Biochemist: How does a nanobody grip a patch of helix and loop where greasy side chains sit among charges that are costly to strip of water? The target is a reactive intermediate/imine deaminase from Asticcacaulis.

Target sequence: MAPTSTTDIAYWPYDFDLPASEAVSTGGILHLSGHIGDDDDGNVPDTLAEQTEQMMRNVAASLKTVGATFDDVFKCRLMLTDIGRLEEVFEIYRLYFKPLCLPVCTTFGISALAYGAQVEIEVSLKNVK

Starting nanobody: EVQLVESGGGLVQPGGSLRLSCAASGRTDDILMVGWFRQAPGQEREFVALINDVLDRIDYSDSAKGRFTISRDNAKNTVYLQMNSLKPEDTGVYFCAAVVRGSWSEDYWGQGTQVTVSS

Modelled complex:
Amino acid sequence: MAPTSTTDIAYWPYDFDLPASEAVSTGGILHLSGHIGDDDDGNVPDTLAEQTEQMMRNVAASLKTVGATFDDVFKCRLMLTDIGRLEEVFEIYRLYFKPLCLPVCTTFGISALAYGAQVEIEVSLKNVK
Amino acid sequence: EVQLVESGGGLVQPGGSLRLSCAASGRTDDILMVGWFRQAPGQEREFVALINDVLDRIDYSDSAKGRFTISRDNAKNTVYLQMNSLKPEDTGVYFCAAVVRGSWSEDYWGQGTQVTVSS
């Protein structure tokens, strides 16, 4: 997907009609919209572990689209419908980041997520040029 | 707890080879990833190579690709770094690091082994 630029902000639109961009970059930083663990058909797996695995794969795919890897990520926000299960999410999440390269991370509980998801991640990364 | 001991460093001429070893003990069944990092004088530690067993992935830094190979011997709980075509800029202290199940921010590090490449 090619970005559209207005002034110093670049926008990567979704392929469908949503009032959001898939990614936006400004000032050397690229922000991705939130990801949940949905598959190609829009269904989320039943378990938190499967949702987290699919979610991280979805983030990996988005990073690849912009020519980036998890090494470029410096900030994550994790939203869980059951914050008491954070350790289950971290066991999978941790695998995507190398020692010395952990991003800042905010985690919090929320009442609900779209499509019945149990976990969602928001990712920011340095712009890879 | 996990303990890591590096060995195999030394002095070598440019173009030479060394094989580093990282022997692990303790909670070795809980190790998820093992990697090599290096630190040149006056610089920060930098990534060299990493084995991620859970994702079945091996990663190399740009400077290591094509010259270094990371491998593992599970029977000996040892991870190796085969370093070929060594250059003076590879000089530094080489550390292995392990990511262990349940220890998200607390990585385990060895004491390091010195590699010096000089003509």

Structural biologist: Every structure and binding change here is computed, not measured. Numbering runs sequentially along each chain. Substitutions are always in the nanobody, and the reference is the best design so far.

Biochemist: Does the L55F, W104R mutant bind more or less avidly than the start?

Structural biologist: Far less avidly, by prediction. Originally, L55 in CDR2 rests on the target's L95 and Y96, and W104 in CDR3 on its E87 and F90. The mutant has no reliable pose, so neither substitution can be singled out.

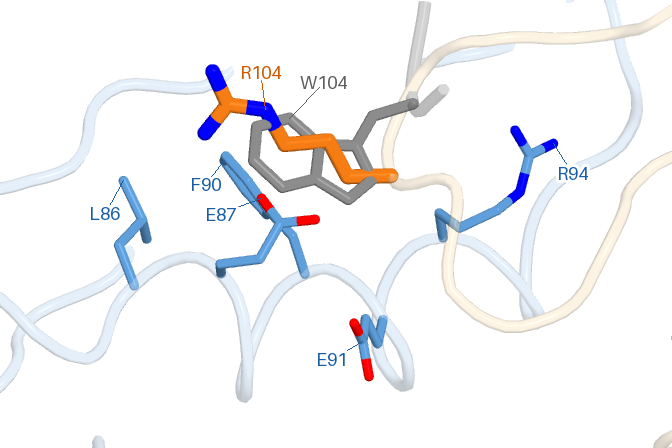
W104R near target E87, F90, E91 and R94, with the old side chain gray, the new orange and target residues blue. Dashes in these pictures mark polar contacts in a single prediction; the text goes by what most predictions agree on, which may be fewer bonds.

Biochemist: What is the expected outcome of N52D with V99S?

Structural biologist: Likely much impaired, with no dependable pose. N52 in CDR2 hydrogen-bonds to the target's L95 backbone, and V99 in CDR3 lies against its R94 and P99. Aspartate cannot donate that bond, and serine offers less nonpolar surface, so either could hurt.

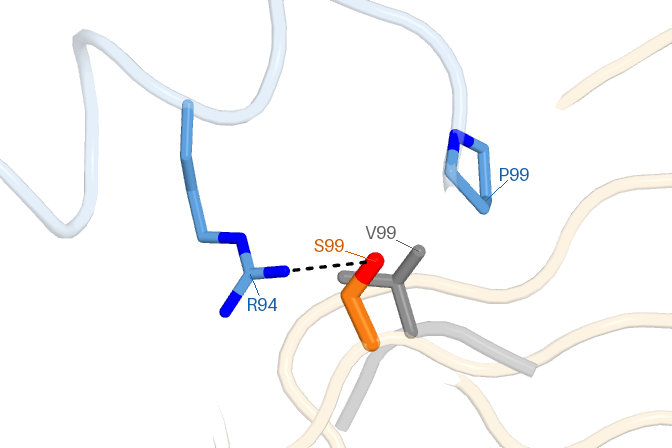
V99S near target R94 and P99.

Biochemist: What effect should L55F with R101K have?

Structural biologist: It is expected to diminish binding. F55 keeps target Y96 but trades L95 for F70, and the nanobody's N52 loses its backbone bond, perhaps because the ring shifts CDR2. In CDR3, R101 only grazes target E91, and lysine finds no lasting partner.

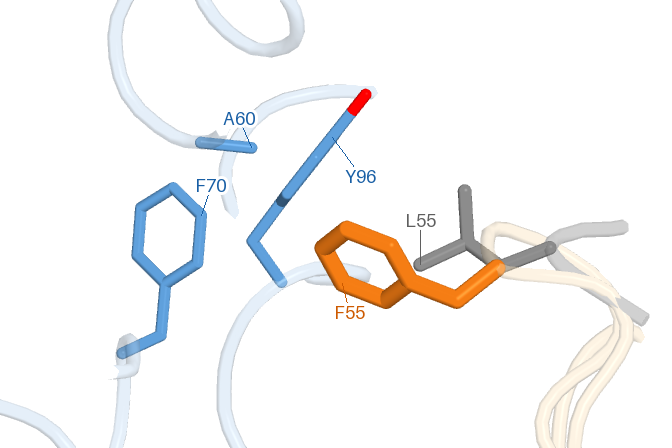
L55F near target F70 and Y96, with the old binder laid onto the new pose.

Biochemist: Would swapping in M33E and L50Y improve things?

Structural biologist: No, a large predicted setback, with no credible pose. M33 in CDR1 covers target R94 and L95, while L50 in CDR2 brushes K98 and P99. A charge beside leucine, or a crowding ring, might be responsible.

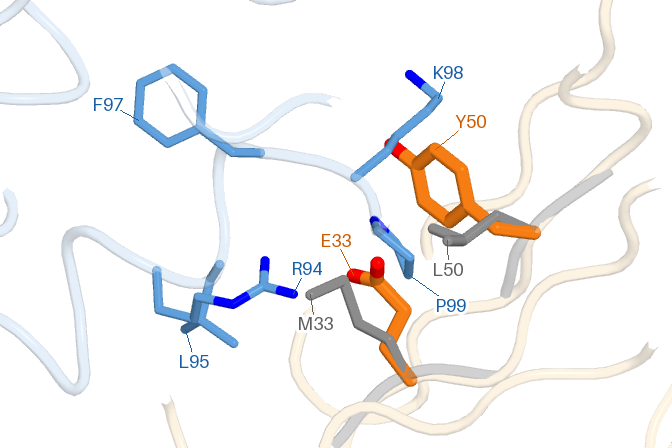
M33E and L50Y near target R94, L95, K98 and P99, laid onto the earlier design's pose.

Biochemist: Does binding go down with L55F and V99T?

Structural biologist: Yes, sharply in the prediction, and no pose is trustworthy. Threonine keeps valine's shape but brings a hydroxyl toward target R94 and P99. L55F fares less badly alongside R101K, hinting that V99T adds a cost.

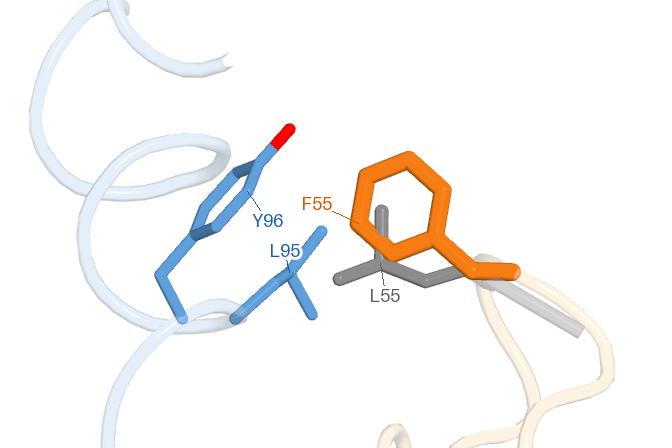
L55F near target L95 and Y96, laid onto the earlier design's pose.

Biochemist: Should I worry about V54W with S105H?

Structural biologist: No, it is predicted to enhance binding and becomes the reference. In CDR2, V54 touches only target L95, whereas tryptophan spans E53, I92, L95 and Y96. The nanobody's G102 backbone also gains a hydrogen bond to target E91, though L55 leaves L95. Neither serine nor histidine at CDR3 position 105 holds a contact, so the broad indole is the likelier cause.

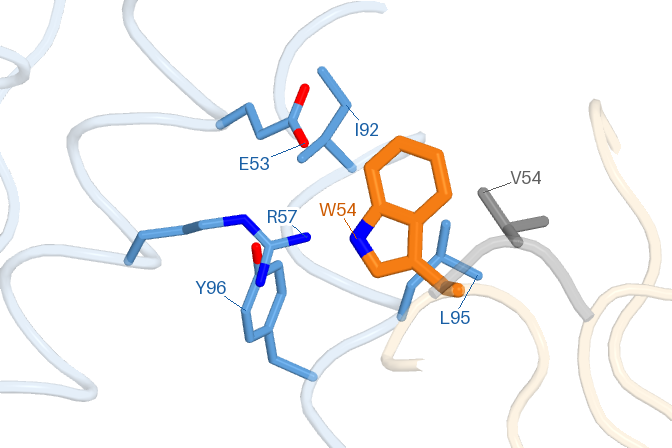
V54W near target E53, I92, L95 and Y96.

Biochemist: Is L55I with W104Y more or less avid than that reference?

Structural biologist: More avid, as modelled, so both carry forward into a new reference. I55 keeps leucine's contact with target Y96, and Y104 covers E87, F90, E91 and R94, as tryptophan now does. The nanobody's W54 gains a hydrogen bond to target E53, perhaps through a subtle repositioning that either substitution could cause.

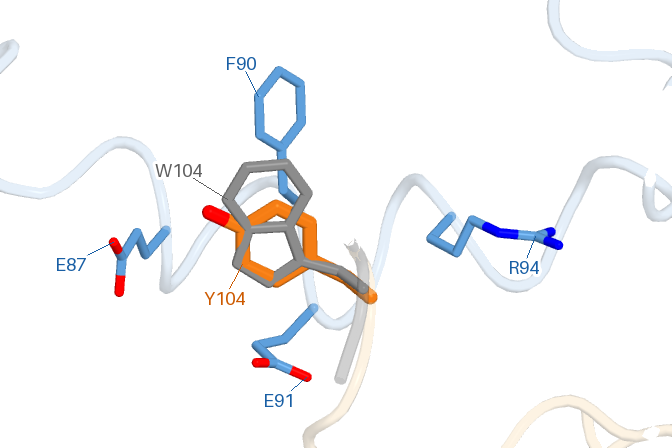
W104Y near target E87, F90, E91 and R94.

Biochemist: What is the outlook for V99N with R101F?

Structural biologist: Likely heavily impaired, without a convincing pose. R101 barely reaches target E91, so I suspect the polar amide replacing valine against R94 and P99, though an exposed phenylalanine could contribute.

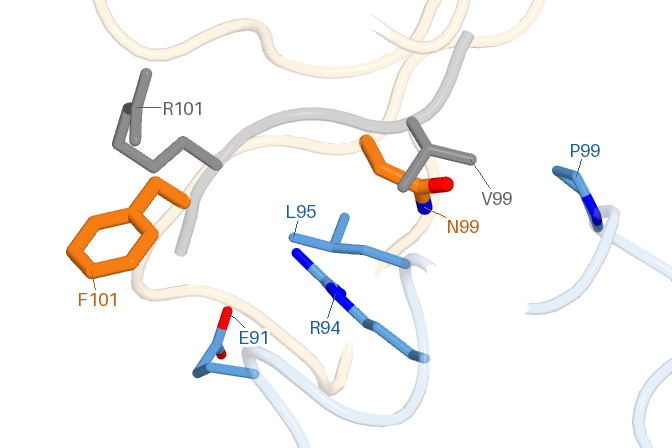
V99N and R101F near target E91, R94 and P99.

Biochemist: And the expected effect of V99W with Y104L?

Structural biologist: Greatly diminished binding is expected. Both positions keep their partners, and L104 adds a backbone bond to target E91. Despite other new polar contacts, the nanobody's F37, R45 and L50 lose contacts with target P99, L100 and K98, respectively. Tryptophan may wedge that loop away.

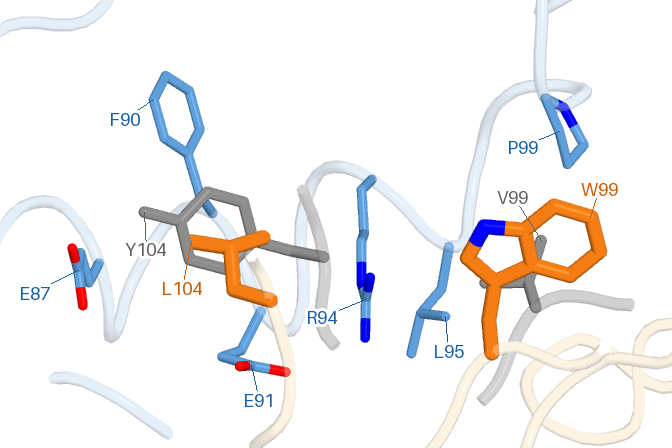
Y104L and V99W near target F90, E91, R94 and P99.

Biochemist: Would L32I with D107V be an upgrade?

Structural biologist: No, a major setback in the model. CDR1 position 32 still meets target L95. In CDR3, V107 keeps target P99 but forfeits aspartate's salt bridge to R94, and Y104 slips off that arginine too. The charge pair probably steadies the loop.

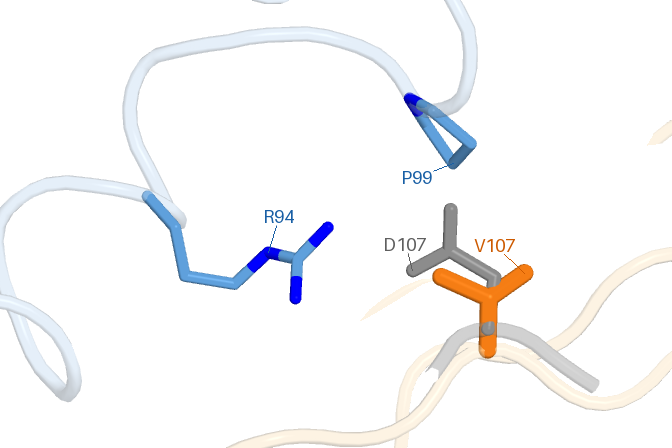
D107V near target R94 and P99.

Biochemist: Does binding drop with S103V and D107A?

Structural biologist: Yes, it is predicted to fall. Alanine also keeps target P99 and loses the R94 bridge. In CDR3, S103 only skims target E91, while the backbones of V103 and V100 now hydrogen-bond to R94, perhaps compensating in part.

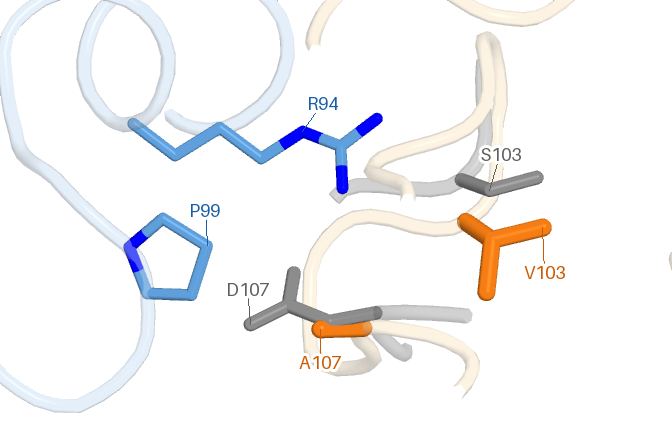
D107A and S103V near target R94 and P99.

Biochemist: Is D59T with V99I cause for concern?

Structural biologist: Yes, binding is predicted to worsen. D59 in CDR2 forms a salt bridge with target K98, despite lying near the like-charged D71. Threonine removes the repulsion but loses K98, apparently a poor trade. I99 keeps valine's partners, although the nanobody's D107 comes off target P99.

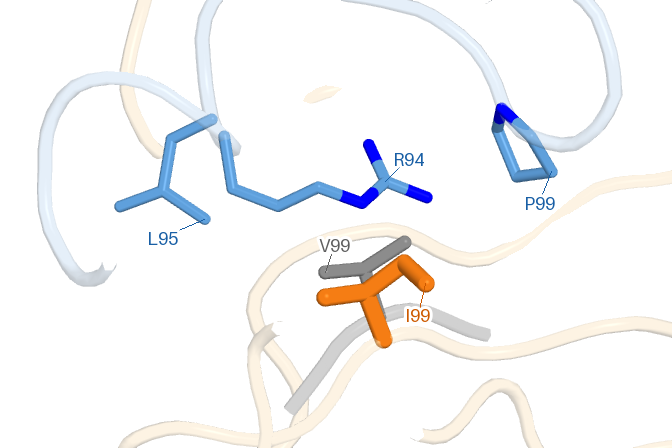
V99I near target R94 and P99.

Biochemist: Is W54M with Y104S more or less avid?

Structural biologist: Far less, by computation, with no settled pose. Methionine lacks the indole NH that bonds to target E53, and serine is probably too small to cover E87 through R94.

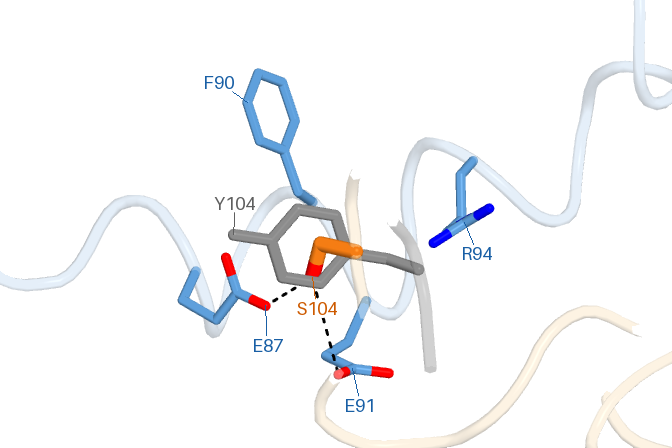
Y104S near target E87, F90, E91 and R94.

Biochemist: How does L32F with D59S compare with the reference?

Structural biologist: Predicted binding is much impaired. F32 stays on target L95, but serine gives up the K98 bridge. CDR3 also rearranges: R101 and S103 gain polar contacts, while Y104 loses target E91 and R94. Either substitution may contribute.

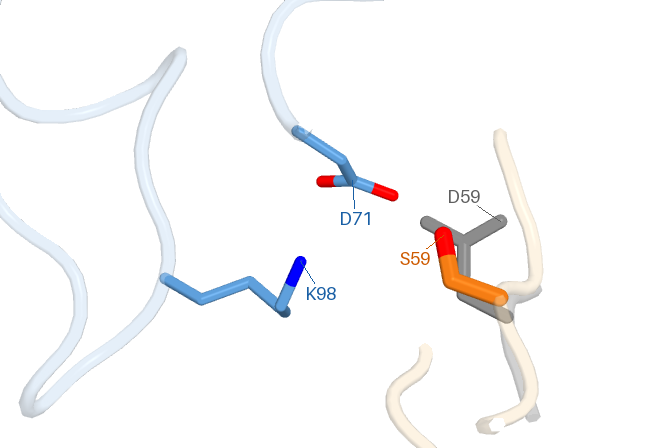
D59S near target D71 and K98.

Biochemist: What should S103Y with D107T do?

Structural biologist: It is expected to diminish binding greatly. Y103 gains a hydrogen bond to target E87, and T107 replaces the R94 salt bridge with a neutral hydrogen bond. The nanobody's W54 loses packing against target E53 and Y96, so the new contacts seem to come at the expense of better ones.

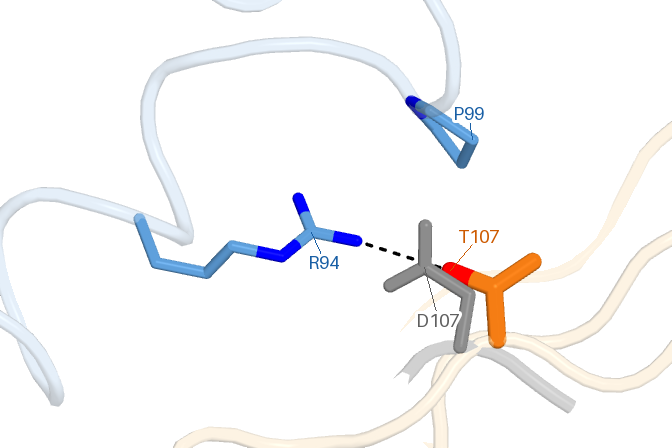
D107T near target R94 and P99.

Biochemist: Would switching to M33Q with W54V help?

Structural biologist: No, a severe predicted setback, with no firm pose. Glutamine puts a polar group where methionine meets target L95, and valine cannot supply tryptophan's reach or its bond to E53.

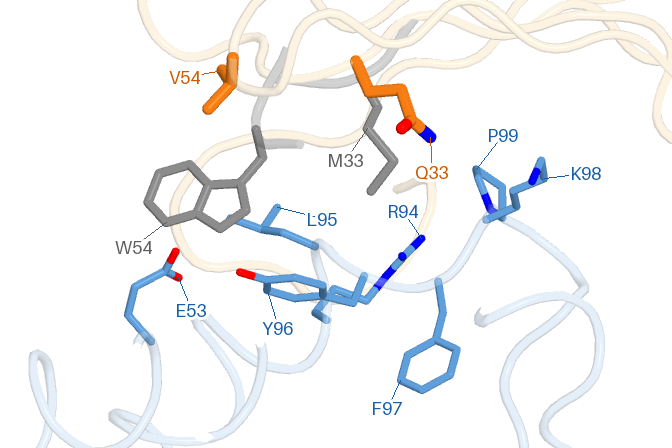
W54V and M33Q near target E53, L95 and Y96, laid onto the earlier design's pose.

Biochemist: Does binding go down with W54V and Y104W?

Structural biologist: Yes, steeply in the prediction. Both restore starting residues. V54 retains only target L95, W104 only F90 and E91, and the nanobody's G102 loses its bond to E91. This supports W54 and Y104 as a pair without separating them.

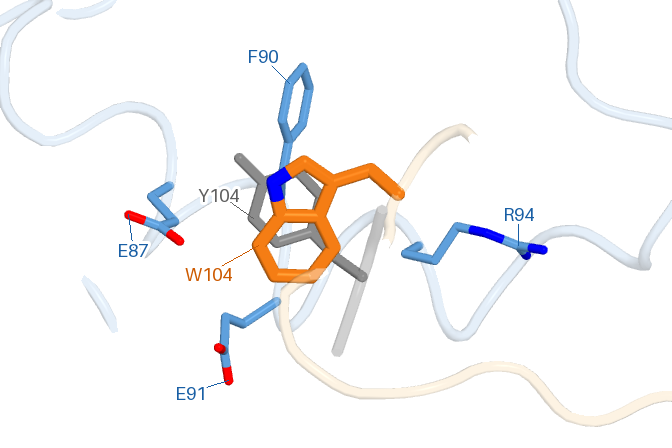
Y104W near target E87, F90, E91 and R94.

Biochemist: Which design is best overall?

Structural biologist: The one carrying V54W, L55I, W104Y and S105H. It is predicted to bind far better than the start, with moderate confidence in its interface.

Final nanobody: EVQLVESGGGLVQPGGSLRLSCAASGRTDDILMVGWFRQAPGQEREFVALINDWIDRIDYSDSAKGRFTISRDNAKNTVYLQMNSLKPEDTGVYFCAAVVRGSYHEDYWGQGTQVTVSS

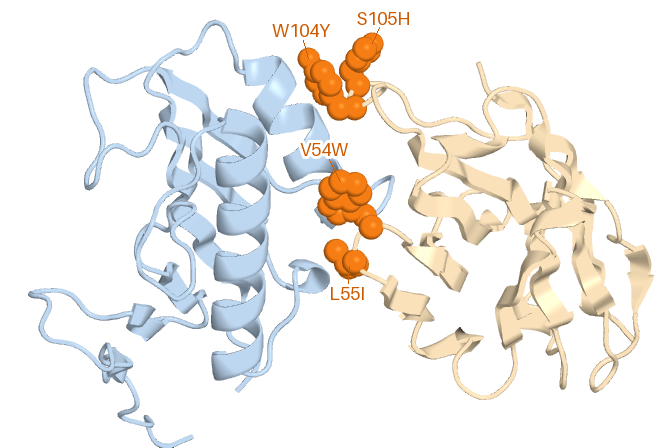
The final complex, with target pale blue, binder pale orange and side chains that differ from the start as orange spheres.

Biochemist: So what does this target want?

Structural biologist: The predictions favor a broad hydrogen-bonding aromatic at nanobody position 54, covering target L95 and Y96 and reaching E53, with an aliphatic neighbor at 55. They favor tyrosine at 104 across the target's helix, and aspartates at 59 and 107 to pair with its K98 and R94. The nanobody's L32, M33 and N52 hold target L95, while a compact V99, with L50 and framework F37, R45, F47 and W109, cradles the K98 to L100 loop.

They disfavor neutralizing either aspartate, shrinking 54 or 104, phenylalanine at 55, polar residues at 33 or 99, and extra bulk at 99. Since substitutions always come in pairs, each single-position preference remains an inference.